The target is a DUF2171 domain-containing protein from a Deltaproteobacteria bacterium.

Target sequence: MDNQDRPAPPAASAPADQFYRGRIVRLSSGRQSGVVQSYSTGREIPFAFAHVVVLGDKRRFDDLHIATEVAYDVSWTSSGLRISVMKILN

Starting binder sequence: QNFYDLRNFEPIPGPANGAVAVIREAFDKYPDIEDVLEEIGKKLGAAIIPPIRYSDGSVALQVHLTDDLVLVFDVKTRQARWYRRKQ

Co-folded model of the target and the binder:
């Protein structure tokens, strides 16, 4: 069944279990930024926390630590690949 | 939310500009979305918002070729819907 009559894509309420998985490998509390390493590609993908849509119960930058596992999604920007959606898993 | 809604856009017939072919070829070449996004973004000079993931498991890419021209590519069907910003 094609989706020609689908309305505009829904707001980002996607199930986090369909996201990619990775872990936090760097954090800067002063800049509230960090880097996620992808489990599937090994890529180190940066984020600025203010620009990330955070899902789930843990939603604060202070909930992140080195090795924290995240479900994430990405966008492509003028500055390259960025984490843009995140759910903190532990 | 950081996701765009397309309220200010209207559907249009797809332009013959080769963008859909680039997207299809990127998915044929790379297994991982991160590599696909880089290929598409670089080749088309486009911004790509986070993949749109529906509850039925389907996935779409919203690719902004310009501020006024957007396509939404369904990954499973490999079909695109095109939109232009309303005047």
């Amino acid at each position: 069944m094609d989706n020609q009559d689908r309305p505009a894509p829904p707001a980002a309420s996607a199930p986090a279990d369909q996201f990619y998985r990775g872990r936090i490998v760097r954090l800067s509390s002063g800049r509230q930024s960090g880097v996620v390493q992808s489990y599937s590609t090994g890529r180190e993908i940066p984020f600025a926390f203010a620009h990330v849509v955070v899902l789930g119960d843990k939603r604060r930058f202070d909930d992140l630590h080195i090795a924290t596992e995240v479900a994430y999604d990405v966008s492509w920007t003028s500055s390259g690949l960025r984490i843009s959606v995140m759910k903190i898993l532990n | 939310q950081n996701f765009y809604d397309l309220r200010n856009f209207e559907p249009i017939p797809g332009p013959a500009n080769g963008a859909v072919a680039v997207i299809r070829e990127a998915f044929d070449k790379y297994p991982d979305i991160e590599d696909v996004l880089e290929e598409i973004g670089k080749k088309l000079g486009a911004a790509i918002i986070p993949p749109i993931r529906y509850s039925d498991g389907s996935v779409a890419l919203q690719v902004h070729l310009t501020d006024d021209l957007v396509l939404v590519f369904d990954v499973k069907t490999r079909q695109a819907r095109w939109y232009r910003r309303k005047q």

All structures and outcomes here are model predictions, and none has been tested by experiment.

## Step 1: Phe3 and Arg53

What do F3Y in a binder loop and R53N in strand 3 do?

Prediction: The variant is expected to be a much weaker binder than the start, with no reliable pose. Phe3 has no steady target contact, whereas Arg53 forms a salt bridge with target Asp73, hydrogen-bonds to Gln18's backbone and rests against Phe19. Short, neutral asparagine cannot make that salt bridge, making R53N the likelier cause.

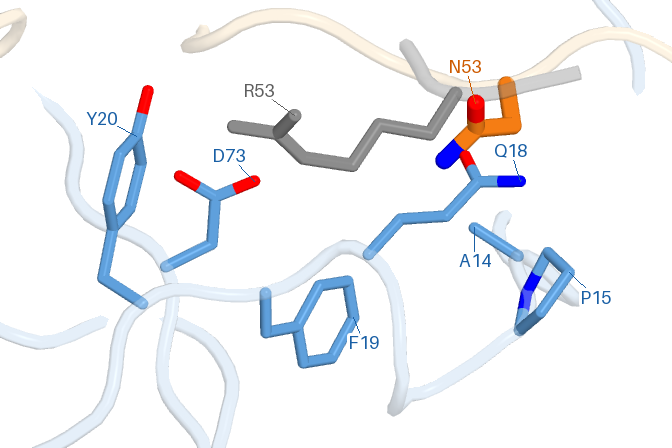
R53N overlaid on the earlier pose near target Gln18, Phe19 and Asp73, with the old side chain gray, the new orange and target residues blue. In every panel, a dashed line is a polar contact in that particular model; the text counts only contacts that most of the models share.

## Step 2: Glu38 and Ser55

How about E38A in helix 2, with S55N in a loop?

Prediction: Expect a much weaker binder, which the model cannot place confidently. Glu38 pairs with target Arg43 and lies against Trp76, while Ser55 only grazes Gln18. Alanine lacks glutamate's charge and reach, which may explain the loss.

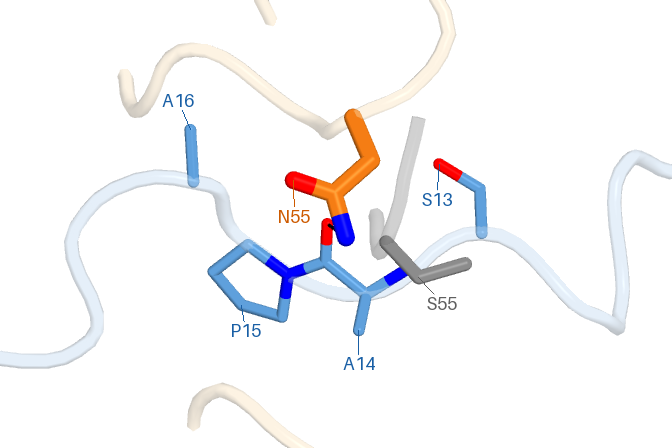
S55N near target Ser13, Ala14 and Pro15.

## Step 3: Pro51 and Arg81

What follows from P51I in strand 3 and R81I in strand 6?

Prediction: This is expected to be a stronger binder and becomes the running best. Pro51 packs against target Asp73, whereas Ile51 brushes Asp73, Val74 and Ser75. Binder position 81 loses its faint contact with target residues 4 to 6.

Nearby, the backbone hydrogen bond to target Trp76 passes from binder Ile48 to Ile49, and Ala46 and Ala47 gain bonds to Trp76 and Ser78. Isoleucine suits a strand better than proline and may help this pairing, though neither swap is tested alone.

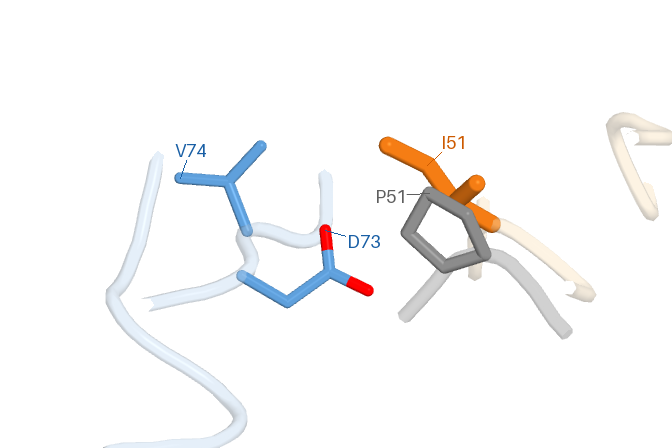
P51I beside target Asp73 and Val74.

## Step 4: Tyr4 and Arg7

Do the loop swaps Y4T and R7K matter?

Prediction: The expected result is a binder about as strong as the running best, which stays. Tyr4 rests on target Pro10, Thr4 merely skims Ala8, and position 7 has no steady contact either way. New contacts from binder Tyr54, Asp56 and Ser58 to target Arg6 may offset the lost ring.

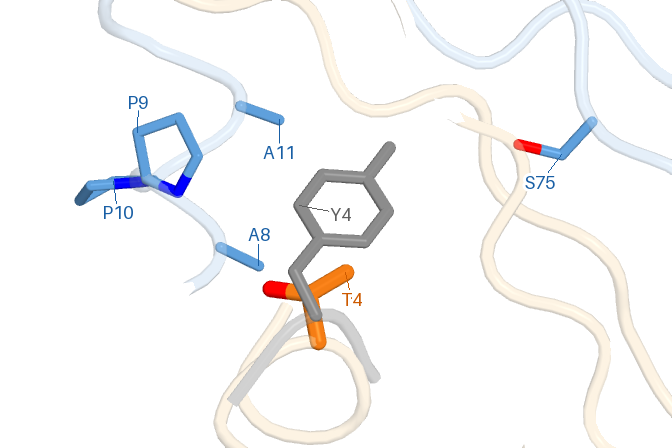
Y4T near target Ala8, Pro9 and Pro10.

## Step 5: Arg7 and Leu37

What if R7K comes with L37F in helix 2?

Prediction: A much weaker binder is expected, without a dependable pose. Binder Leu37 sits against target Leu81, and a rigid aromatic ring may not fit there. Since R7K is tolerated in step 4, suspicion falls on L37F.

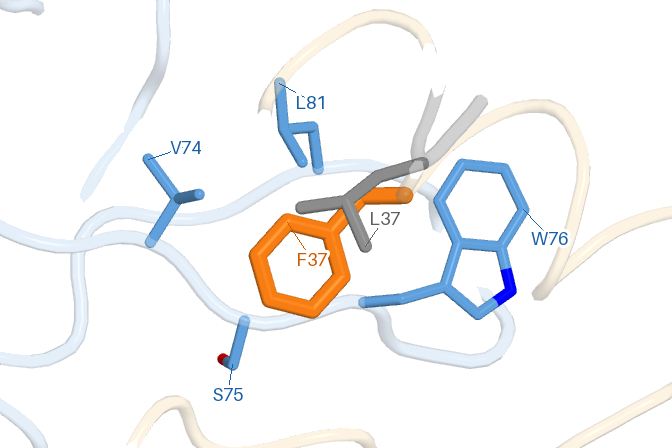
L37F among target Val74, Ser75, Trp76 and Leu81.

## Step 6: Glu38 and Gln62

How does the binder take E38K, with Q62E in strand 4?

Prediction: It is expected to be a much weaker binder, and its placement is uncertain. Gln62 has no steady target contact, but lysine at 38 would face target Arg43 with a like charge. Together with step 2, this suggests that the Glu38 salt bridge matters.

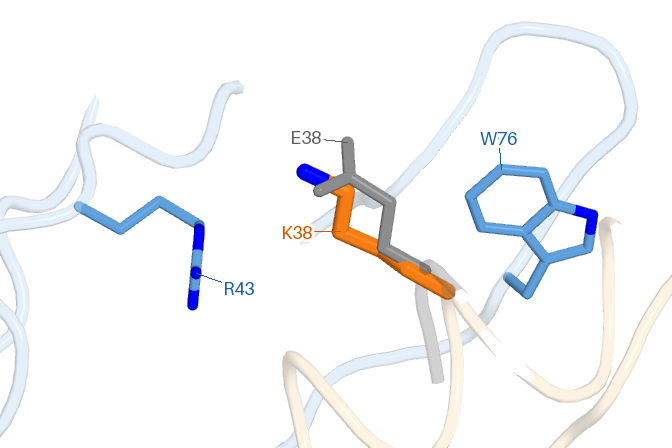
E38K beside target Arg43 and Trp76.

## Step 7: Asp32 and Ile33

What happens with D32F and I33V, where a loop enters helix 2?

Prediction: The pair is expected to make a stronger binder, the new running best. Asp32 touches target Thr41, while the larger Phe32 covers Ser40 too. Val33 keeps isoleucine's packing on Tyr20 and adds a backbone hydrogen bond to it. Binder Glu34 gains a bond to Ser38, and Leu37 picks up Val74 and Ser75, so the helix may seat more snugly.

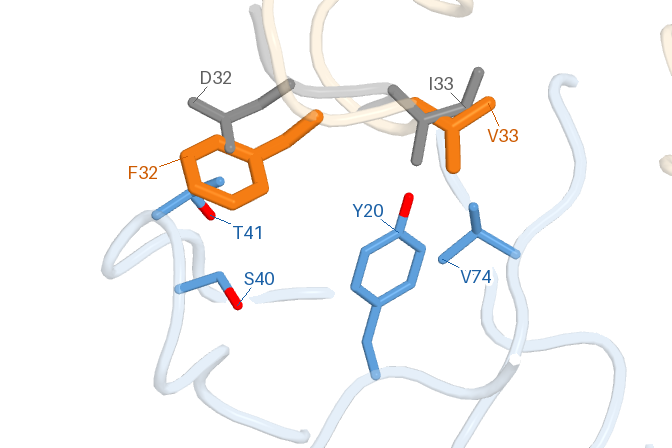
D32F and I33V beside target Tyr20, Ser40 and Thr41.

## Step 8: Asn2 and Ser55

Where do the loop swaps N2P and S55D lead?

Prediction: The variant is expected to be neither a stronger nor a weaker binder, and the running best stands. Neither original residue has a steady target contact. The pose shifts, but Pro2 remains uninvolved and Asp55 only grazes target Ser13.

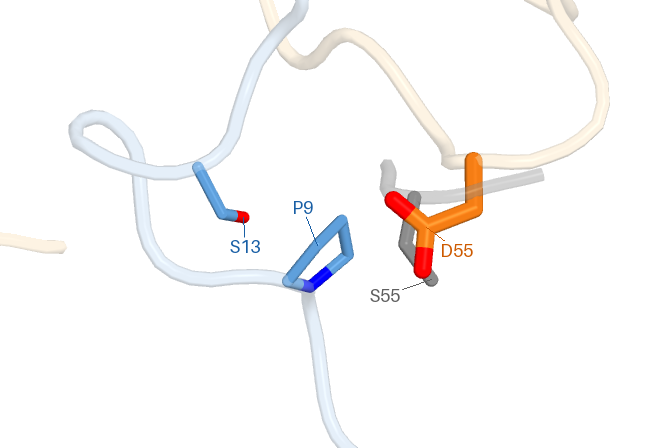
S55D near target Pro9 and Ser13.

## Step 9: Tyr54 and Gly57

What about Y54Q in strand 3 and G57N in strand 4?

Prediction: These swaps are expected to give a much weaker binder. Tyr54 trades light contact with target Arg6 and Ala8 for glutamine packing on Gln4, and position 57 stops brushing Gln18. The pose shifts, and binder Ala46 and Ala47 lose their bonds to Trp76 and Ser78. Perhaps the tyrosine or the flexible glycine supports the binder's sheet.

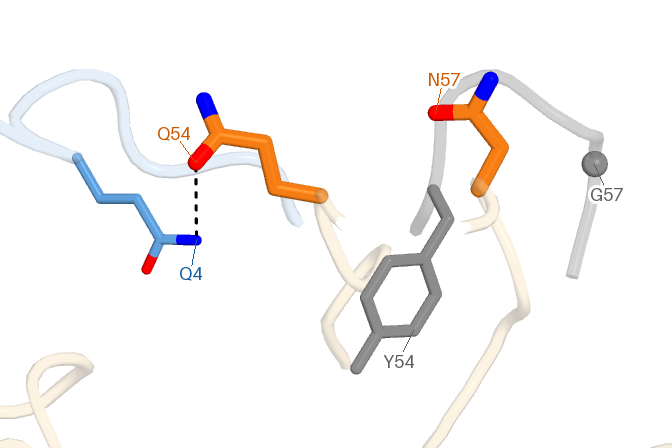
Y54Q and G57N near target Gln4, with the old binder overlaid on the new pose.

## Step 10: Ala47 and Ile52

Is anything altered by A47R in strand 2 and I52V in strand 3?

Prediction: An equally strong binder is expected, roughly, so neither swap is kept. Despite a shifted pose, Arg47 retains alanine's bond to target Ser78, a backbone link that needs no particular side chain. Val52 gives up only a faint touch on Ala8.

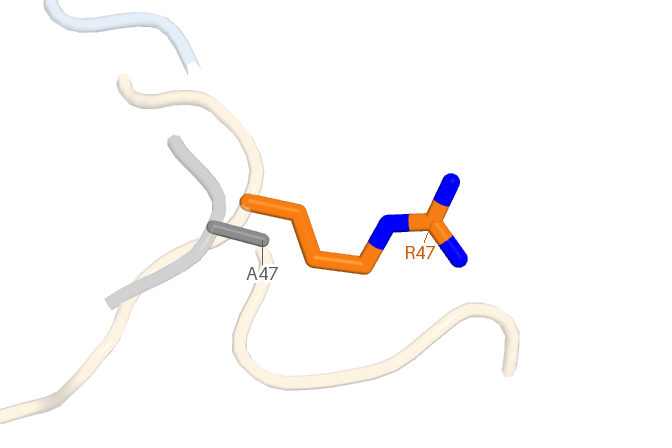
A47R, with no target residue close enough to draw.

## Step 11: Phe32 and Ile51

What comes of F32E together with I51P?

Prediction: This is expected to be a much weaker binder, lacking a credible pose. Phe32 covers target Ser40 and Thr41, and Ile51 now packs on Val74. Returning to an acid and a proline probably undoes both contacts, though their shares cannot be separated.

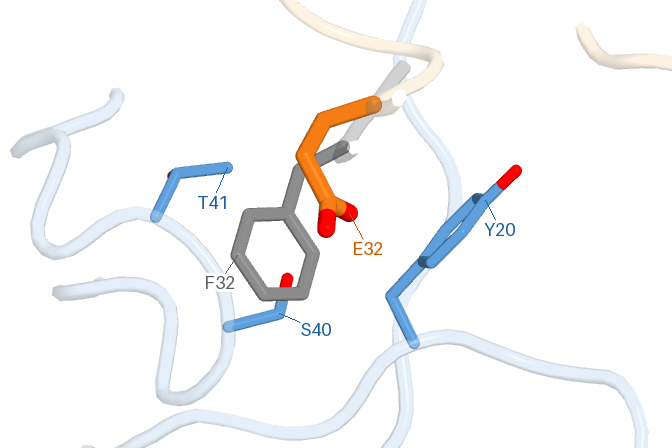
F32E near target Tyr20, Ser40 and Thr41.

## Step 12: Glu34 and Arg53

How do E34N in helix 2 and R53S fare?

Prediction: They are expected to yield a much weaker binder, with no trustworthy placement. Glu34 hydrogen-bonds to target Ser38, Thr41 and Tyr72, and the shorter asparagine may not reach all three. Serine also forfeits Arg53's salt bridge to Asp73, so either swap could be responsible.

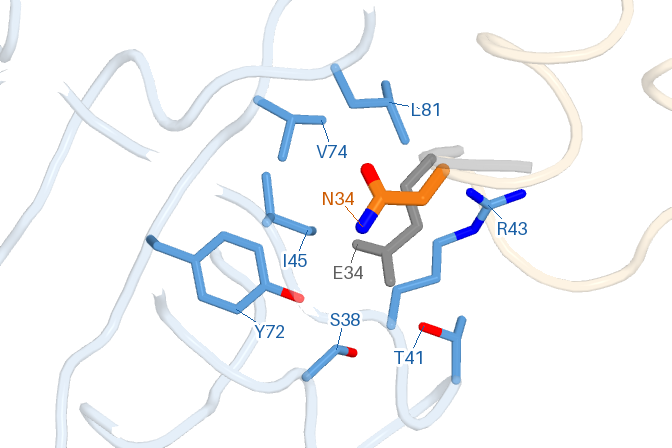
E34N overlaid on the earlier pose among target Ser38, Thr41, Arg43 and Tyr72.

## Step 13: Leu37 and Arg53

And L37K combined with R53T?

Prediction: Again a much weaker binder is expected, and no pose is convincing. Leu37 nestles against target Val74, Ser75 and Leu81, a largely nonpolar patch ill suited to lysine's charge. Threonine, meanwhile, cannot replace arginine's charge opposite Asp73.

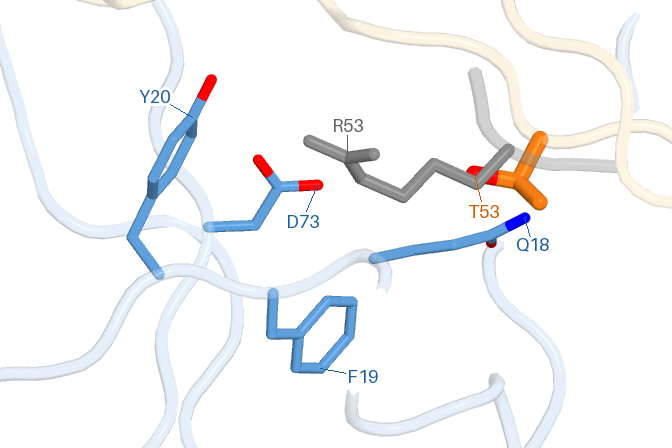
R53T overlaid on the earlier pose near target Gln18, Phe19 and Asp73.

## Step 14: Leu6 and Tyr54

What is the effect of L6Q in a loop, alongside Y54R?

Prediction: The variant is expected to be a weaker binder, and it adopts a different pose. Position 6 has no steady target contact before or after, and Arg54 loses tyrosine's light touch on target Arg6 and Ala8. Such small changes do not explain the result.

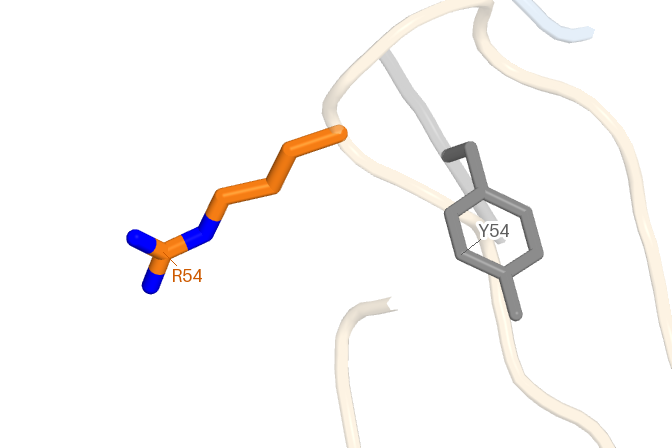
Y54R, with the old binder overlaid on the new pose and no target residue close enough to draw.

## Step 15: Pro31 and Phe32

What do the neighboring loop swaps P31K and F32D bring?

Prediction: Expect a weaker binder than the running best. Position 31 makes no steady contact either way, while Asp32 keeps target Thr41 but loses Ser40. Binder Glu34 also lets go of Ser38, and Leu37 of Val74 and Ser75. This reverses gains from step 7, suggesting that the phenylalanine helps seat the helix.

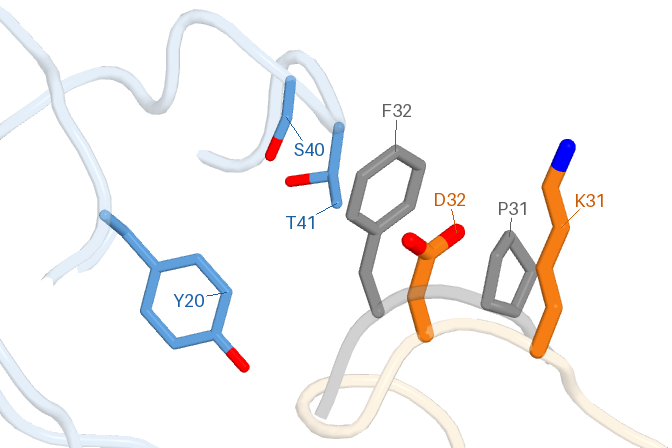
F32D and P31K near target Tyr20, Ser40 and Thr41.

## Step 16: Ala47 and Ile48

How does strand 2 respond to A47K and I48A?

Prediction: The design is expected to be a stronger binder and takes over as the running best. Lys47 preserves the backbone bond to target Ser78. Ile48 skims Trp76 and Thr77, and Ala48 only Trp76. The pose shifts, bringing binder Glu34 against target Leu81. Less bulk at 48 may ease the fit, but the contacts give no clear explanation.

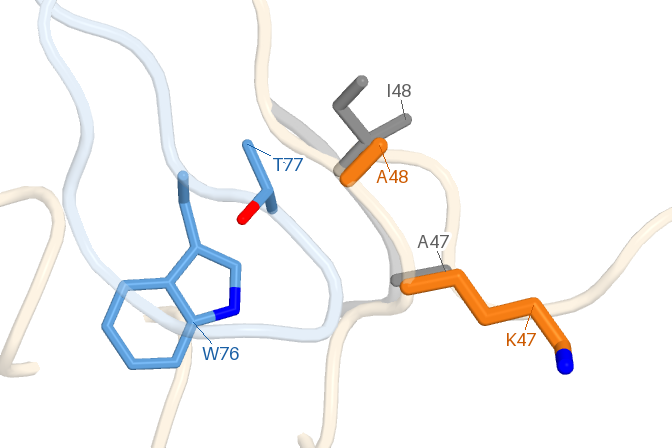
A47K and I48A beside target Trp76 and Thr77.

## Step 17: Val33 and Ser55

What if V33I is paired with S55D?

Prediction: A binder of about equal strength is expected, so the running best holds. In a shifted pose, Ile33 keeps valine's packing and backbone bond with target Tyr20, and position 55 still has no steady contact. Either branched residue seems to serve, which points toward Phe32 as the main contributor in step 7.

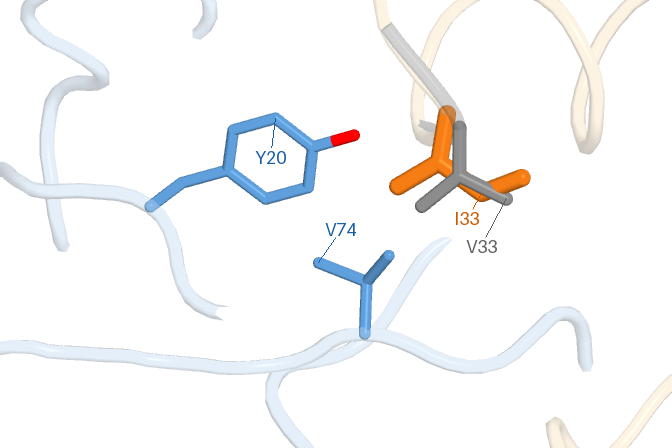
V33I near target Tyr20 and Val74, with the old binder overlaid on the new pose.

## Step 18: Arg53 and Tyr54

What results from R53L and Y54N in strand 3?

Prediction: This is expected to be a much weaker binder. Arg53 lies against target Phe19 and pairs with Asp73, and Tyr54 brushes Arg6. The pose shifts, and neither replacement holds a steady contact. Leucine's nonpolar bulk appears no substitute for the charge, though losing tyrosine may contribute.

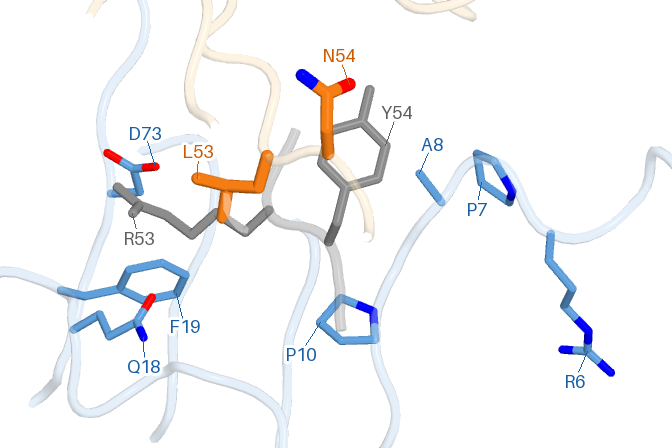
R53L and Y54N near target Arg6, Phe19 and Asp73.

## What the target wants

The best design comes from step 16, carries D32F, I33V, A47K, I48A, P51I and R81I, and is expected to be a much stronger binder than the start.

Final binder sequence: QNFYDLRNFEPIPGPANGAVAVIREAFDKYPFVEDVLEEIGKKLGAKAIPIIRYSDGSVALQVHLTDDLVLVFDVKTRQAIWYRRKQ

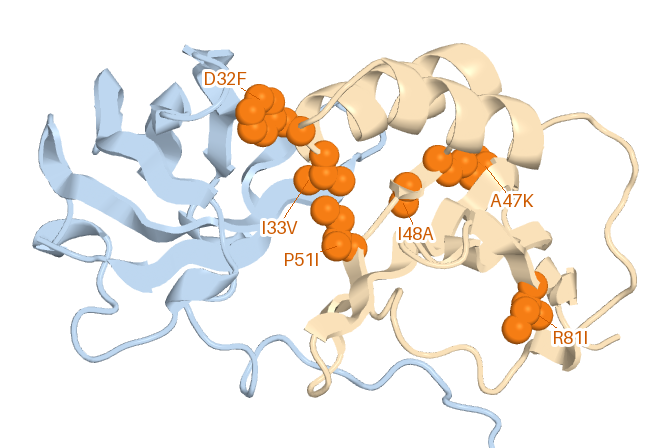
The final complex, with the target pale blue, the binder pale orange and side chains that differ from the start as orange spheres.

Along binder helix 2, the predictions favor acids: Glu34 bonding to target Ser38, Thr41 and Tyr72, and Asp35 and Glu38 pairing with Arg43. They also favor Phe32 over target Ser40 and Thr41, valine or isoleucine at 33 against Tyr20, and Leu37 against Val74 and Leu81.

In the binder's sheet, they favor backbone pairing with target Trp76 and Ser78, Lys47 together with Ala48, Ile51 against Val74, and Arg53 opposite Asp73.

Since every swap comes paired, individual blame is an inference. Still, the predictions argue against an acid at 32, a shorter side chain at 34, a ring or charge at 37, proline at 51, and replacing Glu38, Arg53 or Tyr54.